Scientist: The target is a HEAT repeat domain-containing protein from Streptomyces: MSSDDYASLSCEELRKILILADHEQDAGTVQIILRILANRHQPVKQALVDWAQQDPATSKSIAVVVNEALKGPVNCH

The starting nanobody, numbered sequentially along its chain, is: QVQLQESGGGLVQPGGSLRLSCTASESILIFSSIGWYRQISGKERELVARISILSGSTDYSDSVKGRFTITRDNTKNTVYLQMNSLKRGDTAVYYCNARLLLDDEYRDIWGQGTQVTVSS

Backbone model:
Amino acid sequence: MSSDDYASLSCEELRKILILADHEQDAGTVQIILRILANRHQPVKQALVDWAQQDPATSKSIAVVVNEALKGPVNCH
Amino acid sequence: QVQLQESGGGLVQPGGSLRLSCTASESILIFSSIGWYRQISGKERELVARISILSGSTDYSDSVKGRFTITRDNTKNTVYLQMNSLKRGDTAVYYCNARLLLDDEYRDIWGQGTQVTVSS
């Protein structure tokens, strides 16, 4: 799957795919979805920056972090 | 809720071809896999073909291998079953199935079924 396959999808669809891909350990798909969401939605981009600075021993999974950022007050389209 | 709509069934002569379609109410990229099962009258539902959505890997029953092809069209939210060289033994109700990850559990979603009849 290429990034073109995902580019037209809604944020809600991308969220579902991210959770599935993370659950199935498909790191390639995870990275594609993260880039699309971060480019489209600043709260996701900021959450990923914050996540990267956390102690790996205590950090939440990337899918959890992104899912929480998508539930914030700013809508992702 | 996610729904699956099947189409393309009908009556066909032995040696003929049909293409079944399964269209989802959301992008098929949200599913772990989508496949086709069939129920021959008096028998249990059996796998025909399945495609793993993220990997693109396919799985076919031995009885259809080389004759049937499962493909997907992401832009139409549709999975197809191309059925060539049909035999009387392929007569069945064909069901679309999708596996969806929901609340950390895989769930099966089924279509309503479409009749395929191979007869002279």

Colleague: Every structure and binding effect here is computed, not measured.

Scientist: Is weaker binding expected with the nanobody's Ser32 to Gly and Asp104 to Ala?

Colleague: Yes, far weaker binding is predicted. Ser32 in CDR1 hydrogen-bonds to target Glu24, and Asp104 in CDR3 grazes target His23. The candidate has no reliable pose, and neither mutation can be singled out.

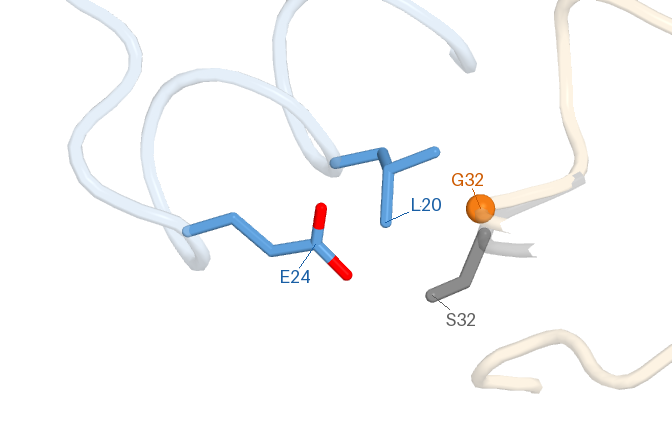
Ser32 to Gly on the parent's pose, near target Leu20 and Glu24, with the old side chain gray, the new orange and the target blue. These views use one predicted model apiece and draw its polar contacts as dashes; the description keeps to bonds found in a majority of the models.

Scientist: Rate Ser27 to Ala, in CDR1, for predicted affinity.

Colleague: Null, most likely, so the parent stays. Serine makes a backbone hydrogen bond to target Glu13, while alanine only brushes Leu9 and Glu13. The hydroxyl seems dispensable.

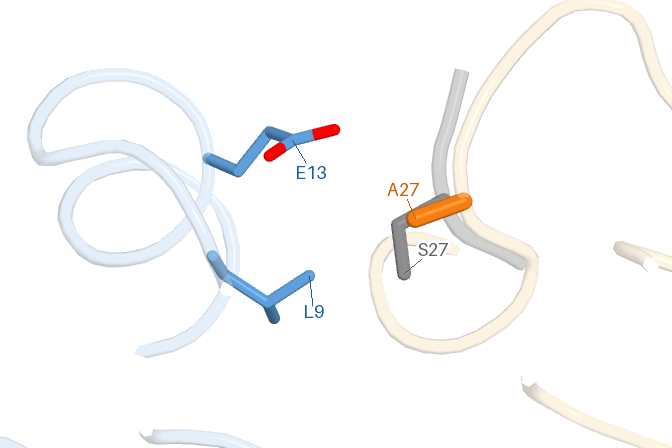
Ser27 to Ala, with target Leu9 and Glu13.

Scientist: Does Ser27 to Arg with Leu54 to Tyr strengthen predicted binding?

Colleague: No, predicted binding weakens sharply, with no clear pose. Arginine replaces a small residue beside target Glu13, and tyrosine replaces the CDR2 leucine resting on target Leu20. Either could be responsible.

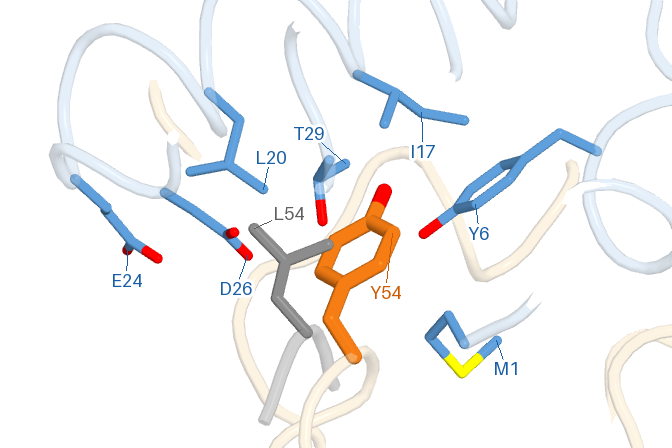
Leu54 to Tyr on the parent's pose, near target Tyr6, Ile17 and Leu20.

Scientist: Would Ile30 to Arg with Tyr106 to Asn make the binder better?

Colleague: Probably not; it looks far worse, and its placement is uncertain. Ile30 in CDR1 lies against target Glu13, Lys16 and Ile17. Tyr106 in CDR3 leans on target His23 and hydrogen-bonds to it and Glu24. Both replacements plausibly sacrifice nonpolar packing.

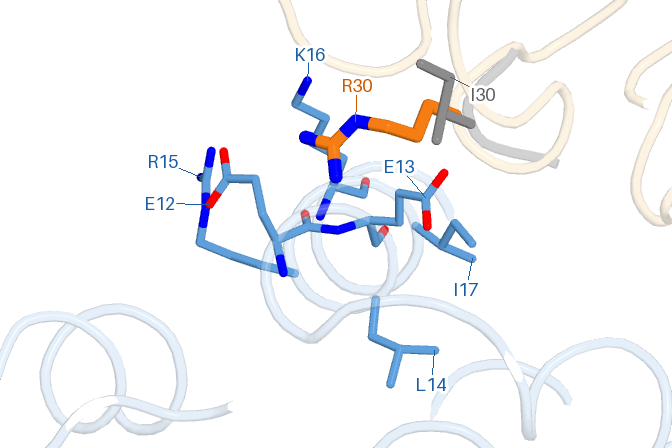
Ile30 to Arg on the parent's pose, near target Glu13, Lys16 and Ile17.

Scientist: If I introduce Leu29 to Ile and Asp104 to Ser, does modelled binding go down?

Colleague: Yes, it is predicted to drop steeply, leaving no dependable pose. Leu29 in CDR1 nestles among target Met1, Asp5, Tyr6 and Ile17. Isoleucine branches nearer the backbone and may fit differently, though the change at 104 could also matter.

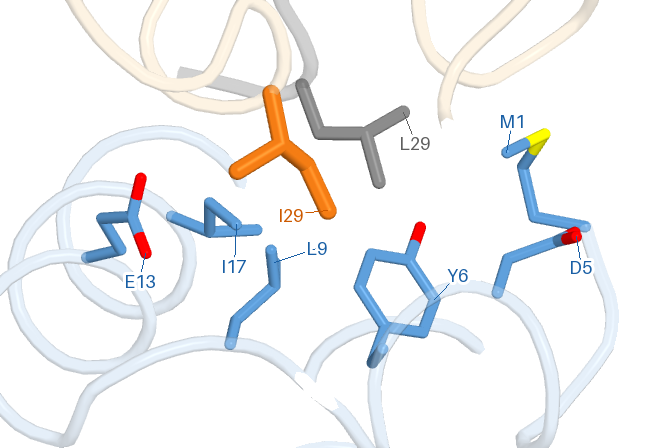
Leu29 to Ile on the parent's pose, near target Met1, Tyr6 and Ile17.

Scientist: I need something at least as good as the parent. Does Leu29 to Tyr with Asp104 to Val clear that bar?

Colleague: No, it is predicted to fall far short, without a settled pose. Tyrosine's ring may crowd leucine's site, but valine also removes a charge near target His23.

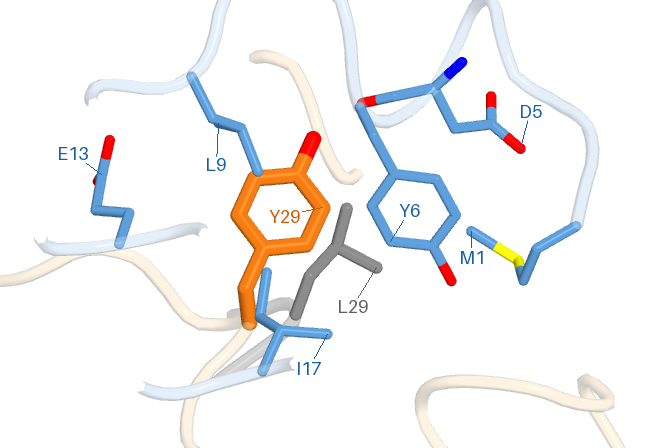
Leu29 to Tyr on the parent's pose, near target Met1, Tyr6 and Ile17.

Scientist: Is weaker binding predicted for Leu101 to Asp with Asp104 to Gly?

Colleague: Yes, much weaker binding is expected, and the pose is unresolved. Leu101 in CDR3 covers target Ile19, Leu20 and His23. A carboxylate is costly to bury against such a greasy surface, and glycine may also loosen the loop.

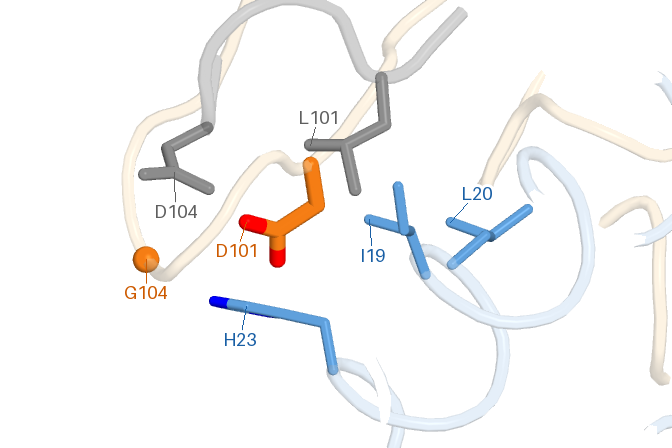
Leu101 to Asp and Asp104 to Gly, with target Ile19, Leu20 and His23.

Scientist: How does Leu29 to Phe alone rate for predicted affinity?

Colleague: Strongly negative, most likely, with no trustworthy pose. Phenylalanine is hydrophobic too, so the site around target Met1, Tyr6 and Ile17 apparently needs leucine's shape. That fits the isoleucine and tyrosine candidates.

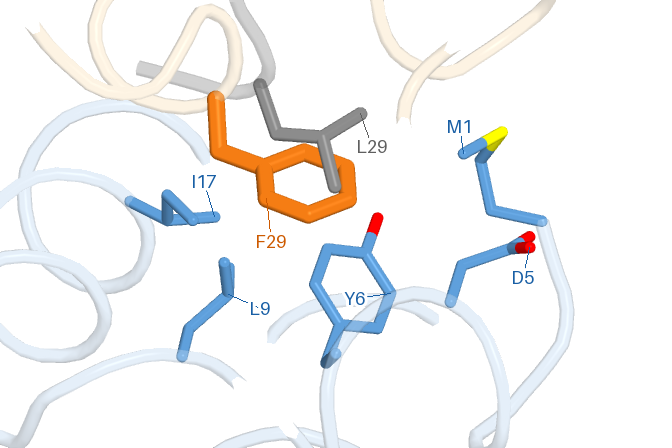
Leu29 to Phe on the parent's pose, near target Met1, Tyr6 and Ile17.

Scientist: Is Ser27 to Glu with Tyr106 to His expected to bring stronger binding?

Colleague: No, modelled binding weakens greatly, and the placement is unclear. Glutamate could repel target Glu13, while histidine may not reach target His23 and Glu24 as tyrosine does.

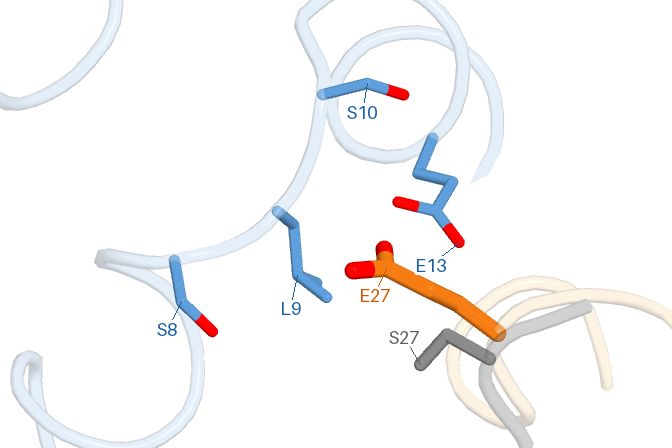
Ser27 to Glu on the parent's pose, near target Leu9 and Glu13.

Scientist: Would Glu26 to Asp with Leu54 to Tyr improve the binder?

Colleague: Probably not; it looks worse and lacks a firm pose. Glu26 in CDR1 forms a salt bridge with target Lys16, which the shorter aspartate may struggle to keep. Leucine's contact with target Leu20 is also at stake.

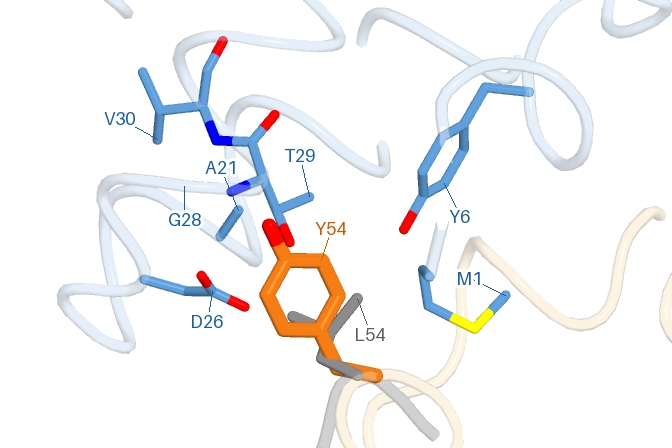
Leu54 to Tyr on the parent's pose, near target Tyr6, Ala21 and Asp26.

Scientist: With Ser27 to Lys and Ile53 to Glu, does computed binding go down?

Colleague: Yes, it drops heavily in the prediction, with no convincing pose. Lysine might be too long for serine's place beside target Glu13. Ile53 in CDR2 has no lasting target contact, so any effect there may be indirect.

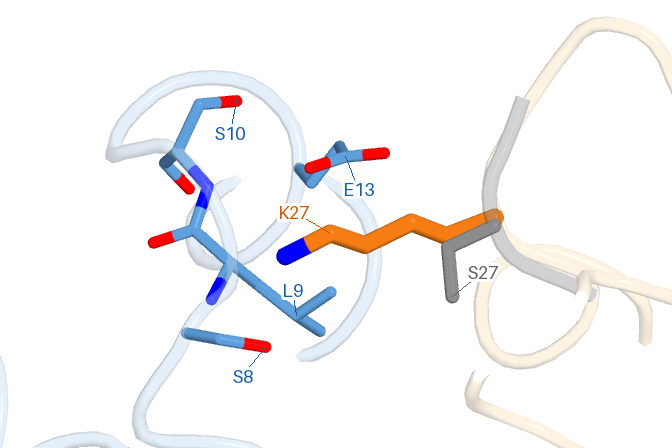
Ser27 to Lys on the parent's pose, near target Leu9 and Glu13.

Scientist: Does Ser27 to Arg with Leu54 to Val at least match the parent?

Colleague: No, it is predicted to fall far below, its pose undefined. Valine has less reach toward target Leu20. Both Arg27 candidates fare badly, which casts suspicion on that arginine, but both also alter position 54.

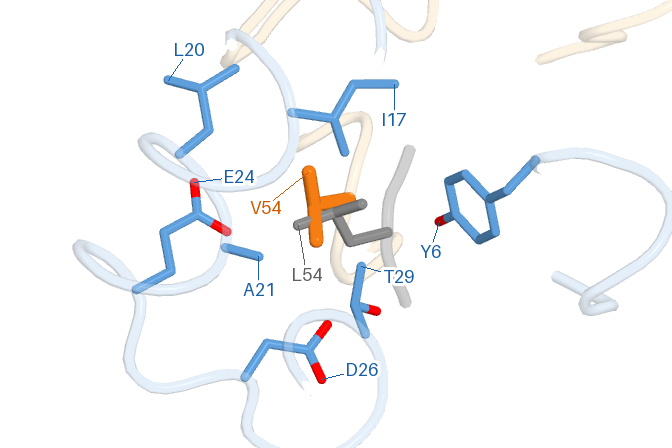
Leu54 to Val, with target Tyr6, Ile17 and Leu20.

Scientist: Is weaker binding expected from Ser32 to Phe?

Colleague: Yes, weaker binding is predicted, with an uncertain pose. A large ring replaces the small side chain bonded to target Glu24, perhaps crowding the interface.

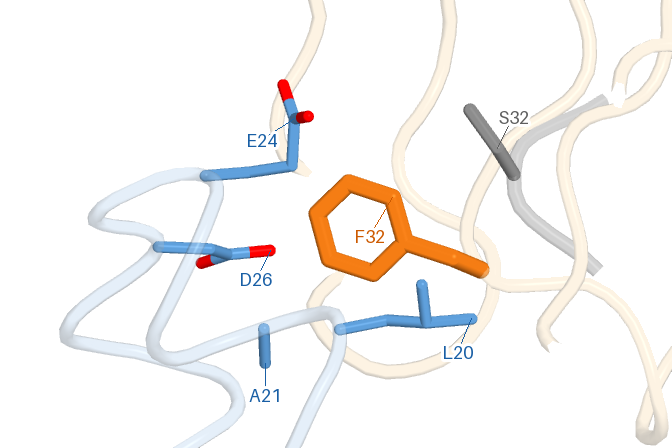
Ser32 to Phe, with target Leu20, Ala21 and Glu24.

Scientist: Rate Ile53 to Pro for predicted affinity.

Colleague: Strongly positive, most likely, and it becomes the parent. Isoleucine has no steady contact and proline only skims target Met1, but Leu54 now also reaches target Tyr6 and Ile17. Ser32 trades its hydrogen bond with target Glu24 for packing against Leu20, and Leu29 loses target Asp5. Proline restricts the backbone, so it may hold CDR2 in a better-fitting shape.

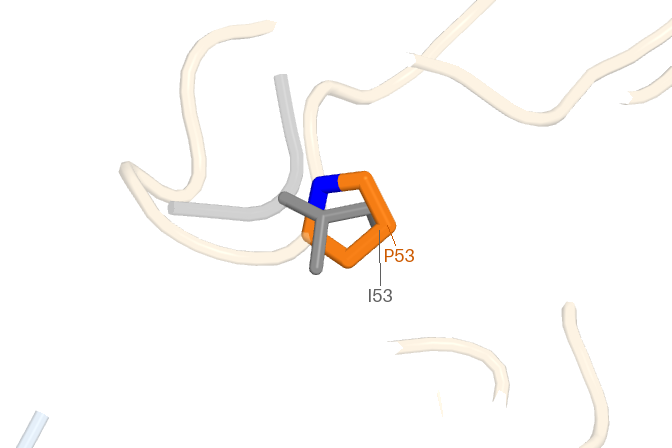
Ile53 to Pro, with no target residue close enough to draw.

Scientist: Does Ile34 to Val with Leu54 to Arg strengthen modelled binding?

Colleague: Yes, stronger binding is predicted, and both carry forward. Arginine gives up target Tyr6 and Ile17, keeps Leu20, adds Ala21 and forms salt bridges with Glu24 and Asp26. Its long chain can lie on nonpolar residues while its charged tip meets the acids. That plausibly explains the gain, though Val34 in CDR1, which like isoleucine makes no steady contact, could contribute.

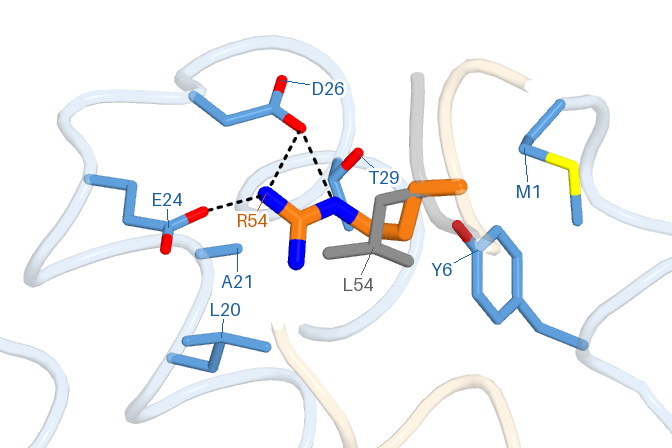
Leu54 to Arg, with target Leu20, Ala21, Glu24 and Asp26.

Scientist: Would Ser27 to Asp with Ser32 to Lys make it better?

Colleague: Probably not; it looks far worse, with no reliable pose. Ser27 now fits against target Leu9 and Glu13, where aspartate could be repelled. Ser32 sits on target Leu20, which may leave little room for lysine.

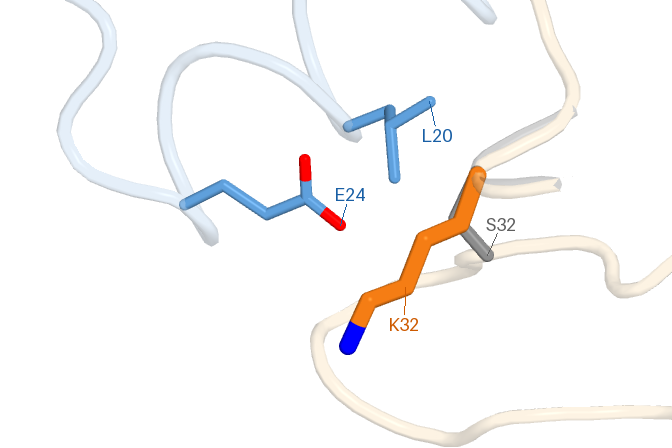
Ser32 to Lys on the parent's pose, near target Leu20 and Glu24.

Scientist: If I introduce Leu29 to Ile and Tyr106 to Phe, is binding expected to go down?

Colleague: Yes, a large drop is predicted. Isoleucine keeps target Met1, Tyr6 and Ile17 and adds Leu9, but Ser27 loses its packing on Leu9 and Glu13, and Arg54 leaves Ala21. Phenylalanine stays on target His23 but, lacking a hydroxyl, loses the hydrogen bond to Glu24. Even conservative swaps seem to disturb the fit, though either could dominate.

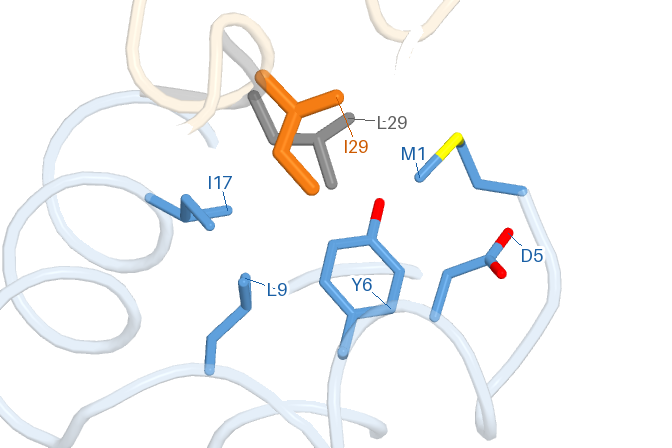
Leu29 to Ile, with target Met1, Tyr6, Leu9 and Ile17.

Scientist: Does Leu100 to Gln with Leu102 to Arg clear the parent's bar?

Colleague: Yes, it is predicted to surpass it, and both are kept. Neither CDR3 leucine contacts the target steadily, nor does Arg102, and Gln100 only grazes target Lys16. The contacts don't explain the gain.

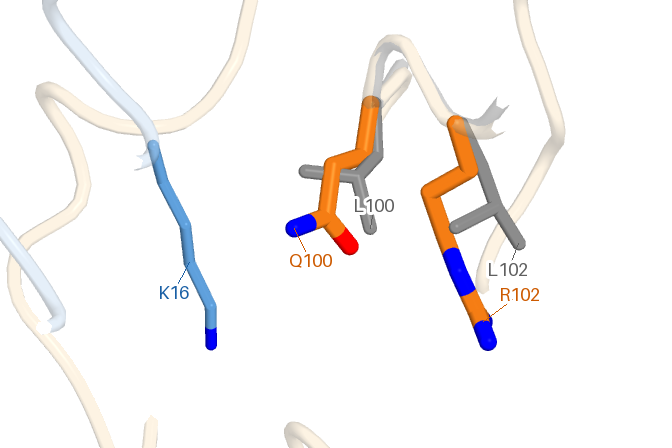
Leu100 to Gln and Leu102 to Arg, with target Lys16.

Scientist: Which design is best overall?

Colleague: That candidate, carrying Val34, Pro53, Arg54, Gln100 and Arg102. It is predicted to bind far better than the start, with a confidently modelled interface: QVQLQESGGGLVQPGGSLRLSCTASESILIFSSVGWYRQISGKERELVARISPRSGSTDYSDSVKGRFTITRDNTKNTVYLQMNSLKRGDTAVYYCNARQLRDDEYRDIWGQGTQVTVSS

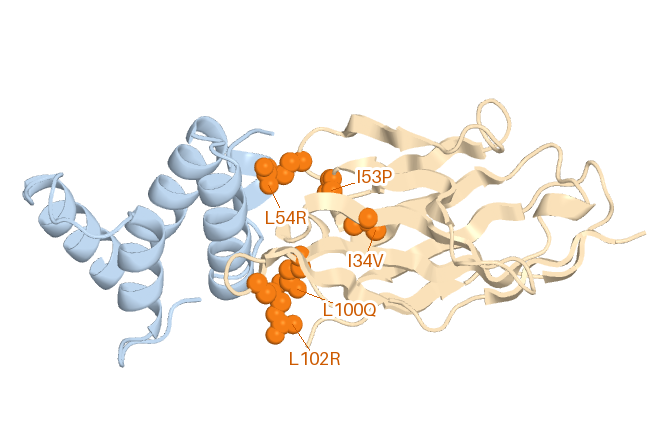
The final complex, target pale blue and binder pale orange, with side chains that differ from the start as orange spheres.

Scientist: What does this target want from a binder?

Colleague: The predictions favor aliphatic side chains on its largely helical face: Leu29 against target Met1, Tyr6 and Ile17, Ile30 against Glu13, Lys16 and Ile17, and Leu101 against Ile19, Leu20 and His23. Around these they favor polar partners: Glu26 for target Lys16, despite the nearby like charge of Glu13, Arg54 for target Glu24 and Asp26, and Tyr106 for target His23 and Glu24. Proline suits position 53, probably by shaping the loop, and small residues suit 27 and 32.

They disfavor phenylalanine at 29 or 32. With less certainty, because the mutations come in pairs, they also argue against other replacements for Leu29, charges at 27, 30, 32 or 101, and giving up Tyr106 or Asp104.